# A nanobody against an antitoxin domain, swap by swap

A lone tryptophan stands among the leucines, isoleucines and charged residues of this mostly helical binding site. It belongs to our target, an antitoxin Xre/MbcA/ParS-like toxin-binding domain-containing protein from Roseobacteraceae. Our binder is a nanobody of 122 residues.

Target sequence: MKGNIEDLIGISLRTLQAMSESDPLDAEQSSRVWQFAEILGRVEDLMGGREEAEEWLKTPAMALDHRKPIDLLKTHAGREAVEDHLTRLEYGVYA

Starting nanobody: QVQLQESGGGLVQAGGSLRLSCAASGTTFSILLWGWYRQAPGKERELVASIDLFSGTDYADSVKGRFTISRDNAKNTVYLQMNSLKPEDTAVYYCAVLVLYPNPGRPYRIYWGQGTQVTVSS

Predicted structure:
Amino acid sequence: MKGNIEDLIGISLRTLQAMSESDPLDAEQSSRVWQFAEILGRVEDLMGGREEAEEWLKTPAMALDHRKPIDLLKTHAGREAVEDHLTRLEYGVYA
Amino acid sequence: QVQLQESGGGLVQAGGSLRLSCAASGTTFSILLWGWYRQAPGKERELVASIDLFSGTDYADSVKGRFTISRDNAKNTVYLQMNSLKPEDTAVYYCAVLVLYPNPGRPYRIYWGQGTQVTVSS
């Protein structure tokens, strides 16, 4: 089973074996890492912790047509759907 | 600075088992990926097994069915259970982690352990 994170951030562990820690990611890879970090932080804030956020991200959600948020994050359209869903949840917390 | 402590290597007879451990310390940042790599004399370093934040795993074809990667979040530790060992598994085994780093200019870092020797005798 392939790891889900490699697909999300566009970094393969097989290619990292040749890189030093000083080698930079290209602009697209850097952007994908930042987008994931931002979403992970939002989910942590909503769910009350990292473990709860991890569970939310891998659990099919009714609001997302029974799709896992972590699988949706692999595409631009899926990321927008997850972000829209998070925004609705965040407004619900304050409403 | 992340520190990685590998343990569990050694000399074992063919057919035997070893369990490698890699404990990470020195960071509160998220570890996104854990990897075990190995390098035999005269060969390139190769990925053996990896596990991610959501327990997704990957294995080199040469170890599938014999090696199992797992992690313990409470101890911030990753394990490699190596069964049915063969002489060709002889190598230095390295733990590596990809850490999410909250710096927009460099949003990740990779850290490597110093390695642990595994020797499988026939």
């Amino acid at each position: 089973m392939k790891g889900n994170i490699e697909d999300l951030i566009g970094i393969s562990l097989r290619t990292l074996q040749a890189m030093s820690e000083s080698d930079p990611l290209d602009a697209e890879q850097s952007s994908r890492v930042w987008q994931f970090a931002e979403i992970l932080g939002r989910v942590e804030d909503l769910m009350g912790g990292r473990e709860e956020a991890e569970e939310w991200l891998k659990t099919p959600a009714m609001a997302l047509d029974h799709r896992k948020p972590i699988d949706l994050l692999k595409t631009h359209a899926g990321r927008e759907a997850v972000e829209d869903h998070l925004t609705r949840l965040e407004y619900g917390v304050y409403a | 600075q992340v520190q990685l402590q590998e343990s569990g290597g050694g000399l074992v007879q063919a057919g035997g088992s070893l369990r490698l451990s890699c404990a990470a310390s020195g960071t509160t940042f998220s570890i996104l990926l854990w990897g075990w790599y190995r390098q035999a004399p005269g060969k390139e370093r190769e990925l053996v097994a990896s596990i991610d934040l959501f327990s997704g795993t990957d294995y080199a074809d040469s170890v599938k069915g014999r090696f199992t990667i797992s992690r313990d979040n409470a101890k911030n530790t990753v394990y490699l259970q190596m069964n049915s060992l063969k002489p060709e598994d002889t190598a230095v085994y390295y733990c590596a982690v990809l850490v999410l780093y909250p710096n927009p200019g460099r949003p990740y870092r990779i850290y490597w352990g110093q390695g642990t020797q595994v020797t499988v005798s026939s």

Every structure and every change in binding here is a computer model's prediction, with nothing measured. Numbering runs sequentially along each chain, without an antibody scheme. Each variant is made from, and compared with, the best design so far, called the template. Swaps are always in the nanobody, and target residues are identified as such.

## CDR2 and the helical face

What happens with L53R/G56S/Y101L? L53 rests on target F36 and E54, G56 grazes target G3, and Y101 has no steady partner. The calculation disfavors this variant. No reliable pose emerges, so contacts cannot tell us which swap is responsible.

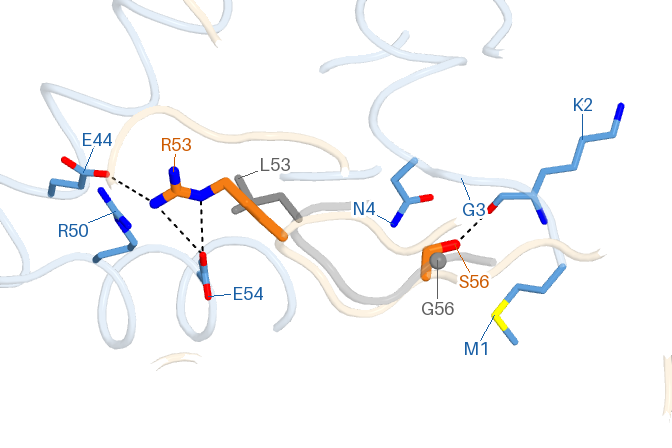
L53R and G56S near target G3, E44, R50 and E54, with old side chains gray, new ones orange and target residues blue. The close-ups each come from a single predicted structure, whose polar contacts are dashed; some don't hold up in repeat predictions, and the text doesn't count them.

What about F54N alone, where the phenylalanine lies against target I5, F36, E54, L57 and I70? This too is disfavored, and the model cannot place the nanobody with confidence. A small polar amide is probably a poor substitute for a ring among so many hydrophobic side chains.

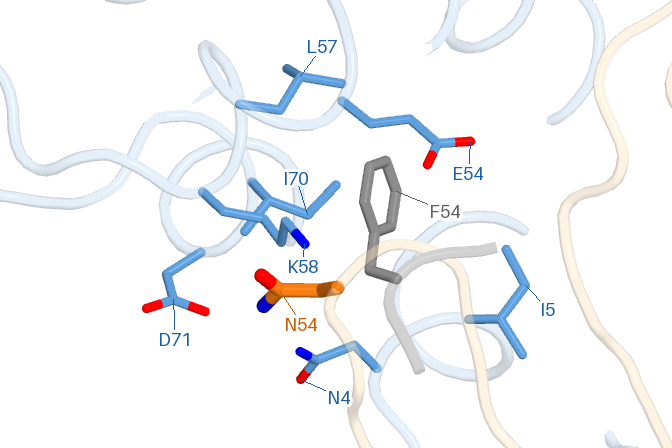
F54N with target I5, E54, L57 and I70.

## CDR1 and the neighboring loops

How does S30W/L32I/N103S fare? The nanobody's S30 hydrogen-bonds to target R50, L32 touches target I5, and N103 brushes the target's tryptophan, W34. The calculation strongly favors the variant, which becomes the template. W30 spreads across target L40, E44, R50, A53 and E54 and hydrogen-bonds to E44. I32 adds target F36, S103 changes little, and the backbone of T28 and F29 now bonds to target R50. The indole, offering both a broad face and a hydrogen-bond donor, is the likeliest contributor, though it is not tested alone here.

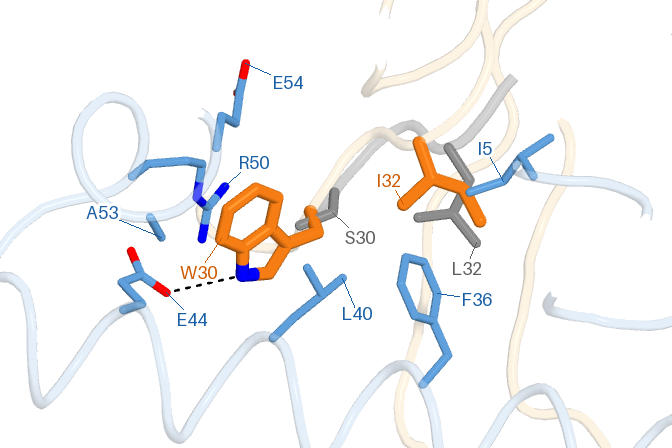
S30W and L32I with target I5, F36, L40, E44 and R50.

Next, what of L33D/D52L/F54N/Y111W? L33 touches target L13, D52 bonds to the backbone of target N4 and I5, F54 sits among target I5, L8, F36, L57, K58 and I70, and Y111 has no regular contact. The variant is heavily disfavored and yields no dependable pose. F54N is already costly by itself, and leucine at 52 cannot make the aspartate's hydrogen bonds, which may add to the loss.

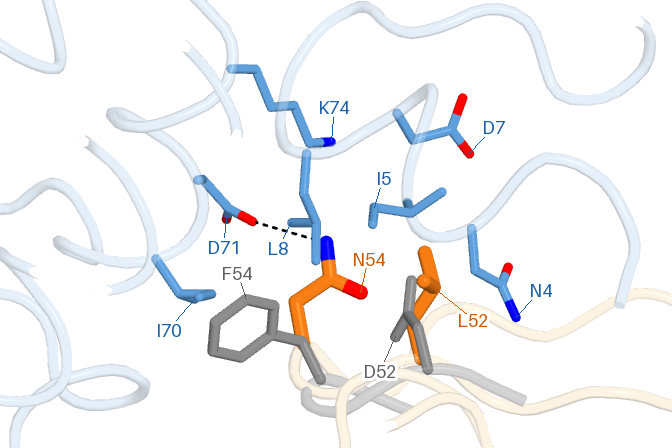
F54N and D52L near target N4, I5, L8 and I70.

Where does T28W/L98P/P102S/Y108R lead? T28 bonds through its backbone to target R50, L98 touches target L16, P102 skims target W34, and Y108 covers target L16 and L25. The calculation disfavors it by a wide margin. W28 finds no steady partner, P98 hardly reaches L16, S102 still only skims, and R108 keeps just L25. With L100 and P107 also losing contacts, weaker hydrophobic packing along CDR3 is a plausible cause.

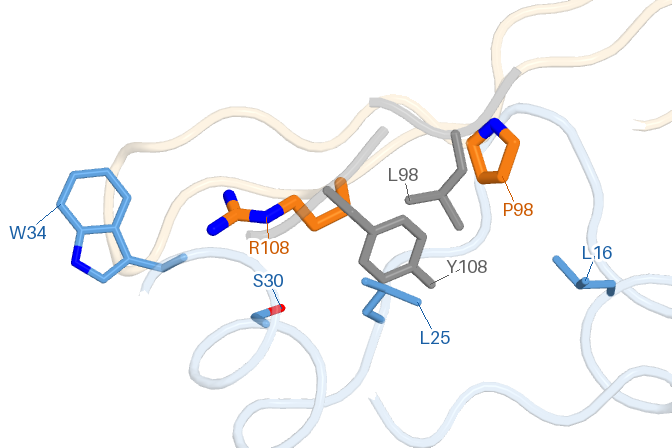
Y108R and L98P near target L16 and L25, with the old binder laid onto the new pose.

## Around the target's N terminus

What does G56D do, at a glycine that only grazes target M1 and G3? It is favored, and the template takes it up. D56 itself merely brushes target N4 and K74. Elsewhere, L47 and the backbone of Y59 engage target R14 and L33 regains target I5, while D52 loses its hydrogen bonds. The local contacts do not explain the gain; replacing a flexible glycine may subtly reposition the loop.

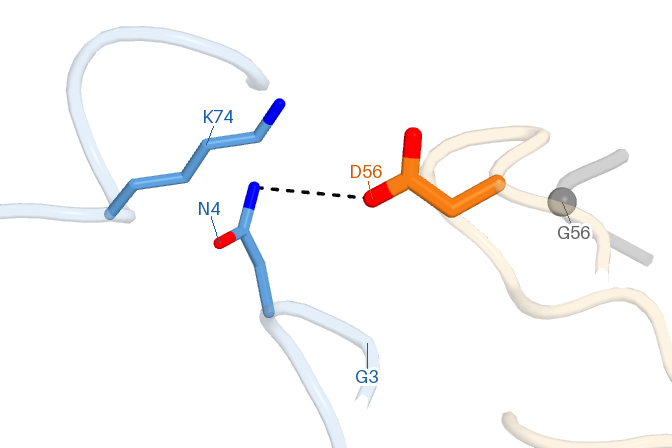
G56D with target G3, N4 and K74.

How is I32W/D52I/F54W/G105L received? I32 touches target I5 and F36, D52 touches I5, F54 meets target N4, I5, F36, I70 and K74, and G105 shares a backbone hydrogen bond with target L25. The variant is strongly disfavored. The pose shifts: both new tryptophans reach target L8 and F36, but I52 only grazes target N4, L105 has no steady contact, and D58 loses a salt bridge to target R14. The added bulk may push the nanobody out of register.

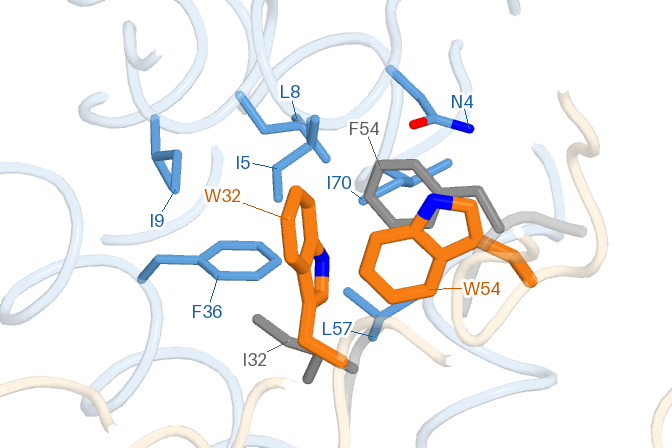
F54W and I32W with target I5, L8, F36 and L57, the old binder overlaid on the new pose.

And L33P/F54Y/Y108F/R109Y? L33 lies on target I5 and L13, F54 has the partners just named, Y108 touches target L25, and R109 pairs with target E21. Again the calculation disfavors the variant sharply. In a shifted pose, P33 meets target I5 and L8, F108 adds target I9, and Y109 touches E21 without a salt bridge. Y54 retains only target K74. Its hydroxyl may suit the hydrophobic patch poorly, although proline could also distort CDR1.

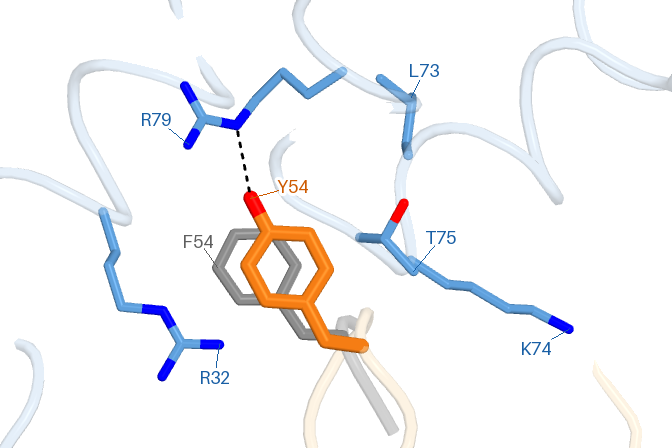
F54Y near target L73, K74 and T75, with the old binder superimposed on the new pose.

## CDR3 and the CDR1 contact

Does R106K make a difference? The arginine bonds to the backbone of target E21 and leans on target L25. The calculation is indifferent, so the template keeps R106. Lysine barely reaches target S22, which suggests that the arginine's contacts with this loop contribute little.

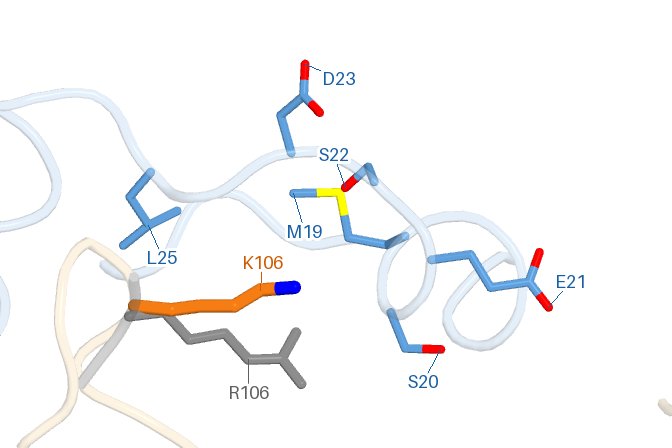
R106K with target E21, S22 and L25.

What follows from W30S/S55G/G105D? W30 covers target L40, R50, A53 and E54 and bonds to E44, S55 brushes target K58, and G105 has its backbone bond to target L25. The result is strongly disfavored. The serine at 30 only grazes target R50, neither G55 nor D105 holds a contact, and T28 loses its bond to R50. Removing the indole is the obvious suspect, though the other swaps may share the cost.

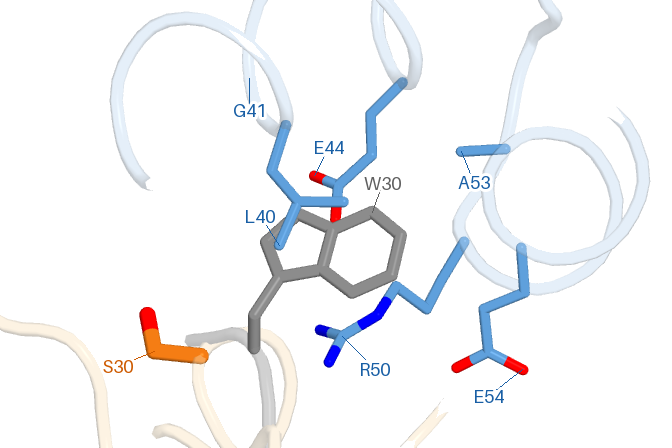
W30S with target L40, E44, R50 and E54.

What if the companions differ, as in W30S/L100I/I110T? W30 starts as before, L100 rests on target F36 and A37, and I110 on target L16. This variant is also disfavored by a large amount. Serine again scarcely meets target R50. I100 keeps its partners and adds target V33, while T110 leaves L16 and just brushes target E21. Both losses share W30S, strengthening the inference that the tryptophan matters.

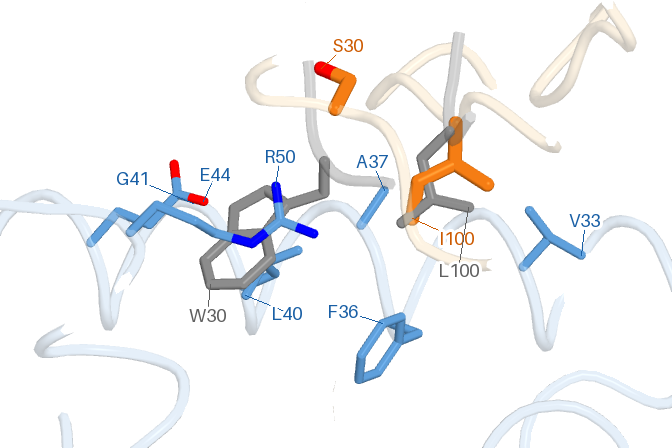
W30S and L100I with target V33, F36, A37, L40 and R50.

## Charged and polar positions in CDR1 and CDR2

How does L33E/D56S compare, given that L33 touches target I5 and L13 and D56 grazes target N4 and K74? The calculation favors the pair, and both pass into the template. E33 lies along target S12 and L13 and bonds to the L13 backbone. S56 bonds to the backbone of target G3, and D52 recovers its bond to target I5. Exposed backbone groups seem to reward polar partners here, though we cannot divide the credit.

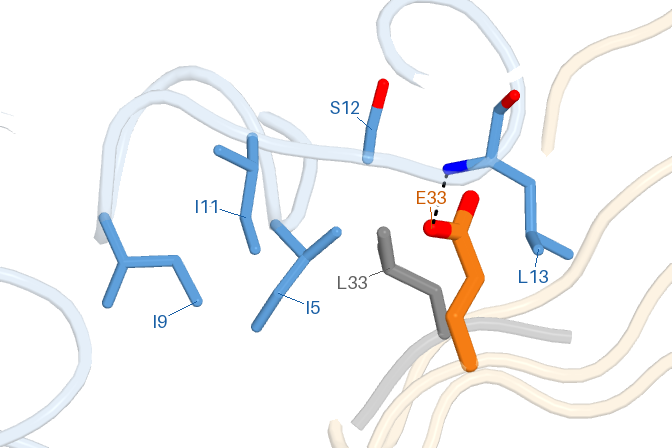
L33E with target I5, S12 and L13.

What about W30R/L53R/S103D? W30 occupies its patch from target L40 to E54, L53 touches E54, and S103 has no steady partner. The variant is neither favored nor disfavored, and the template stands. R30 makes no lasting contact and D103 only brushes target W34. R53, however, lies on target L40 and R50 and forms salt bridges with E44 and E54. It probably compensates by taking over the tryptophan's patch, despite the like charge of R50 nearby.

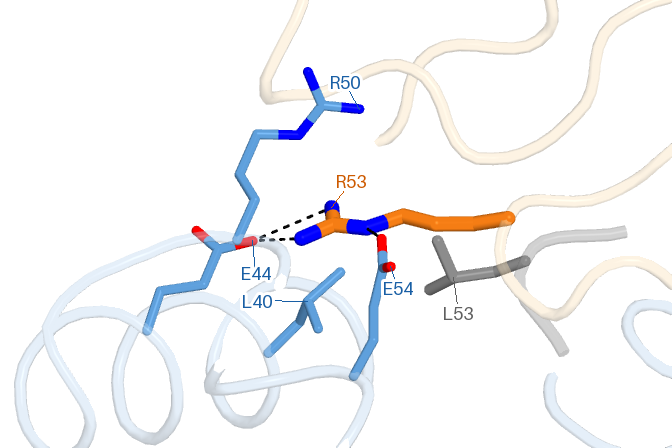
L53R with target L40, E44, R50 and E54.

Now consider W30V/D52L/D58E/Y108L: how does it do? W30 holds that same patch, D52 bonds to the backbone of target I5, D58 pairs with target R14, and Y108 covers target I11, L16 and L25. The calculation strongly disfavors it and finds no trustworthy pose. We cannot read new contacts, but valine offers neither the indole's surface nor its donor, and no arginine at 53 stands in.

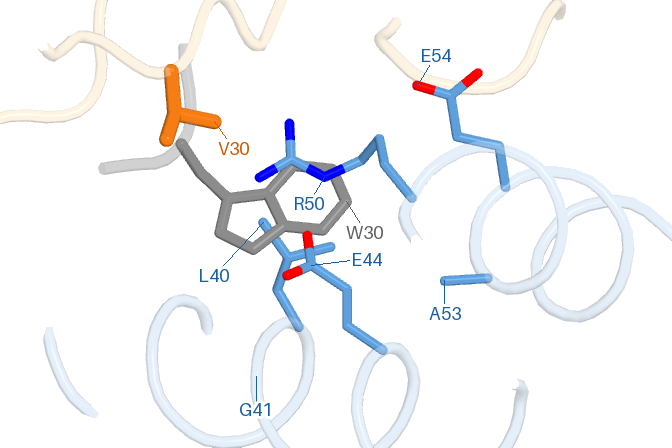
W30V with target L40, E44, R50 and A53.

## The rim and center of the interface

What comes of F29L/Y59Q/Y101G/I110L? F29 bonds to target R50 through its backbone, Y59 grazes target R14, Y101 has no consistent contact, and I110 touches target L13 and L16. This set is favored and becomes the template. L29 keeps the backbone bond, Q59 has no steady partner, G101 brushes target W34, and L110 touches target L16 and E21. These modest changes leave the gain unexplained, although the three aromatic rings were evidently dispensable.

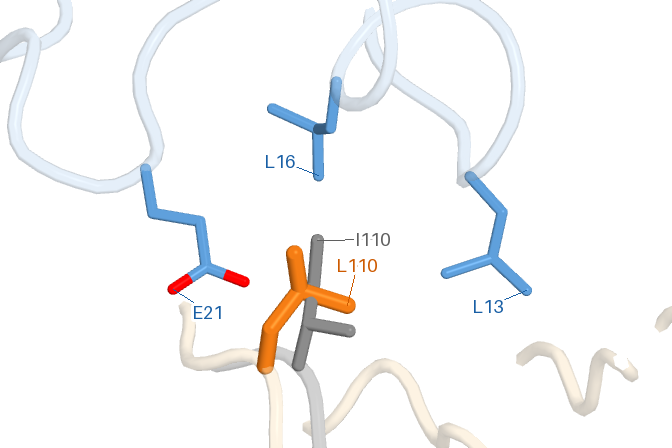
I110L with target L13, L16 and E21.

How does D52I fare alone, when the aspartate now simply rests on target I5? The calculation disfavors it. Isoleucine keeps I5 and adds target L13, while L47 loses target R14 and F54 loses target L8. Position 52 faces the start of a helix, where free backbone NH groups may prefer a carboxylate to extra hydrophobic surface.

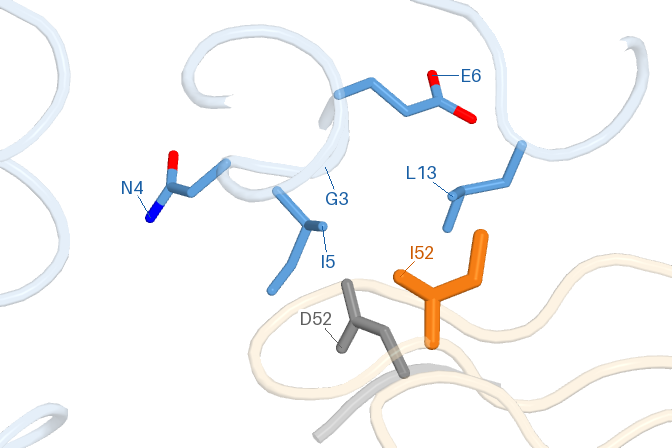
D52I with target N4, I5, E6 and L13.

What of L29E/S50G/L53A/G101S? L29 has its backbone bond to target R50, S50 skims target L13, L53 lies on target L40 and E54, and G101 brushes target W34. The variant comes out disfavored. E29 preserves the bond, G50 loses touch, and S101 grazes target A37. A53 hardly reaches target E54 and leaves L40, so lost packing there is a reasonable, if unproven, explanation.

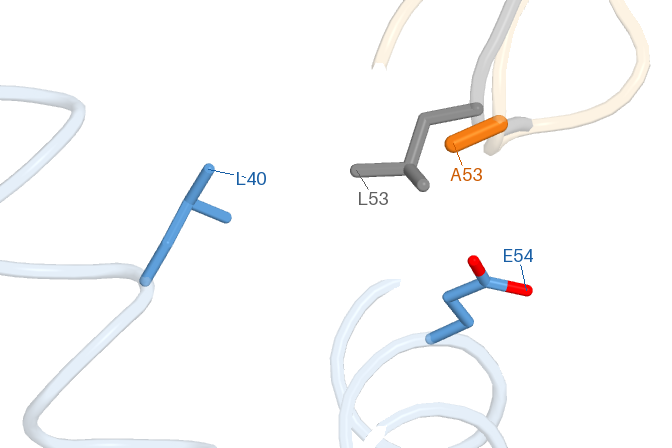
L53A with target L40 and E54.

What does D52E do to the aspartate's position against target I5? The calculation has no real preference, and D52 stays. Glutamate touches target G3 and I5 and bonds to the backbone of N4, I5 and E6, but F54 loses target L8 and F36. These changes may cancel. Set beside D52I, the result suggests that keeping the acid matters more than its length.

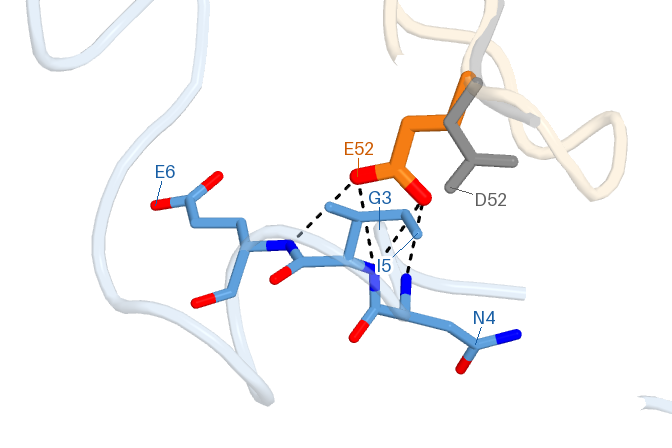
D52E with target G3, N4, I5 and E6.

How is T28D/W30Y/E33I/W34F judged? T28 bonds to target R50, W30 fills its usual patch, E33 bonds to the backbone of target L13, and the nanobody's own W34 grazes L13. It is strongly disfavored by the calculation. D28 barely meets R50, and Y30 keeps target L40, R50 and the E44 bond but gives up A53 and E54. I33 touches target I5 and L13 without a hydrogen bond, and F34 has no steady contact. Several losses probably add up.

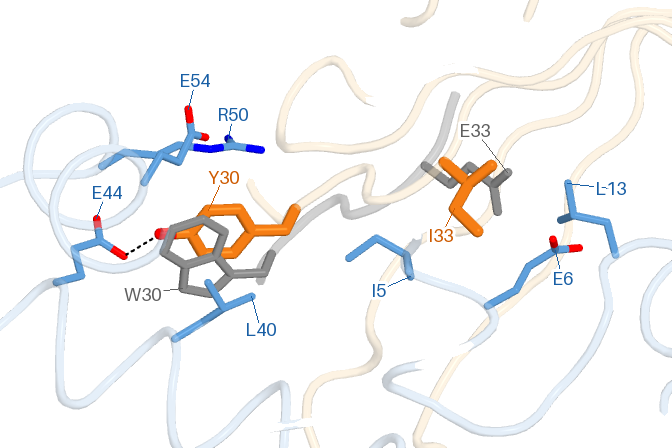
W30Y and E33I with target I5, L13, L40, E44 and R50.

## What this target wants

The best design overall is the template that took up F29L/Y59Q/Y101G/I110L. It also carries S30W/L32I/L33E/G56S/N103S relative to the start, over which it is strongly favored, and its predicted interface is confident.

Final nanobody: QVQLQESGGGLVQAGGSLRLSCAASGTTLWIIEWGWYRQAPGKERELVASIDLFSSTDQADSVKGRFTISRDNAKNTVYLQMNSLKPEDTAVYYCAVLVLGPSPGRPYRLYWGQGTQVTVSS

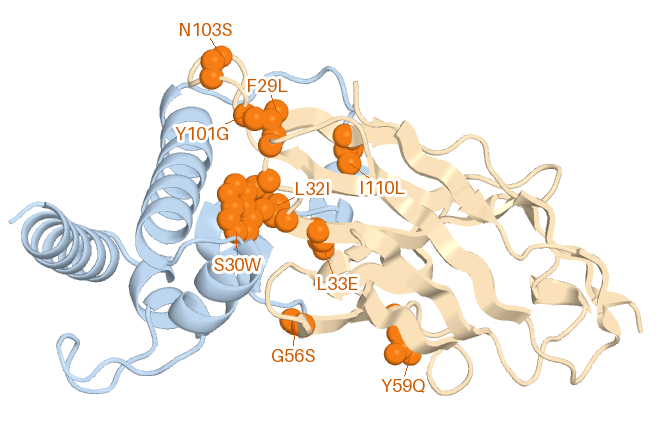
The whole final complex, with the target pale blue, the binder pale orange and side chains that differ from the start as orange spheres.

The predictions favor covering the target patch of L40, E44, R50 and E54 with a large side chain that can donate a hydrogen bond. Tryptophan at 30 does this with leucine at 53 beside it, and arginine at 53 appears able to substitute. The backbone at 28 and 29 holds target R50, while framework R71 and N73 engage target E54.

They also favor phenylalanine at 54, against target L8, F36, L57 and I70, and an acid at 52, near the helix that begins at target N4. Glutamate at 33 and serine at 56 are favored as a pair. Framework Y37 and L47 meet target L13 and Q17. In CDR3, the nonpolar surfaces of L98, L100, P104, P107, Y108 and L110 cover the target around L16, L25 and V33 to A37, while position 106 accepts lysine as readily as arginine.

On single-swap evidence, the predictions argue against asparagine at 54 and isoleucine at 52. Less directly, from combined swaps, they discourage small residues at 30 or 53, larger rings at 54, and proline at 33 or 98.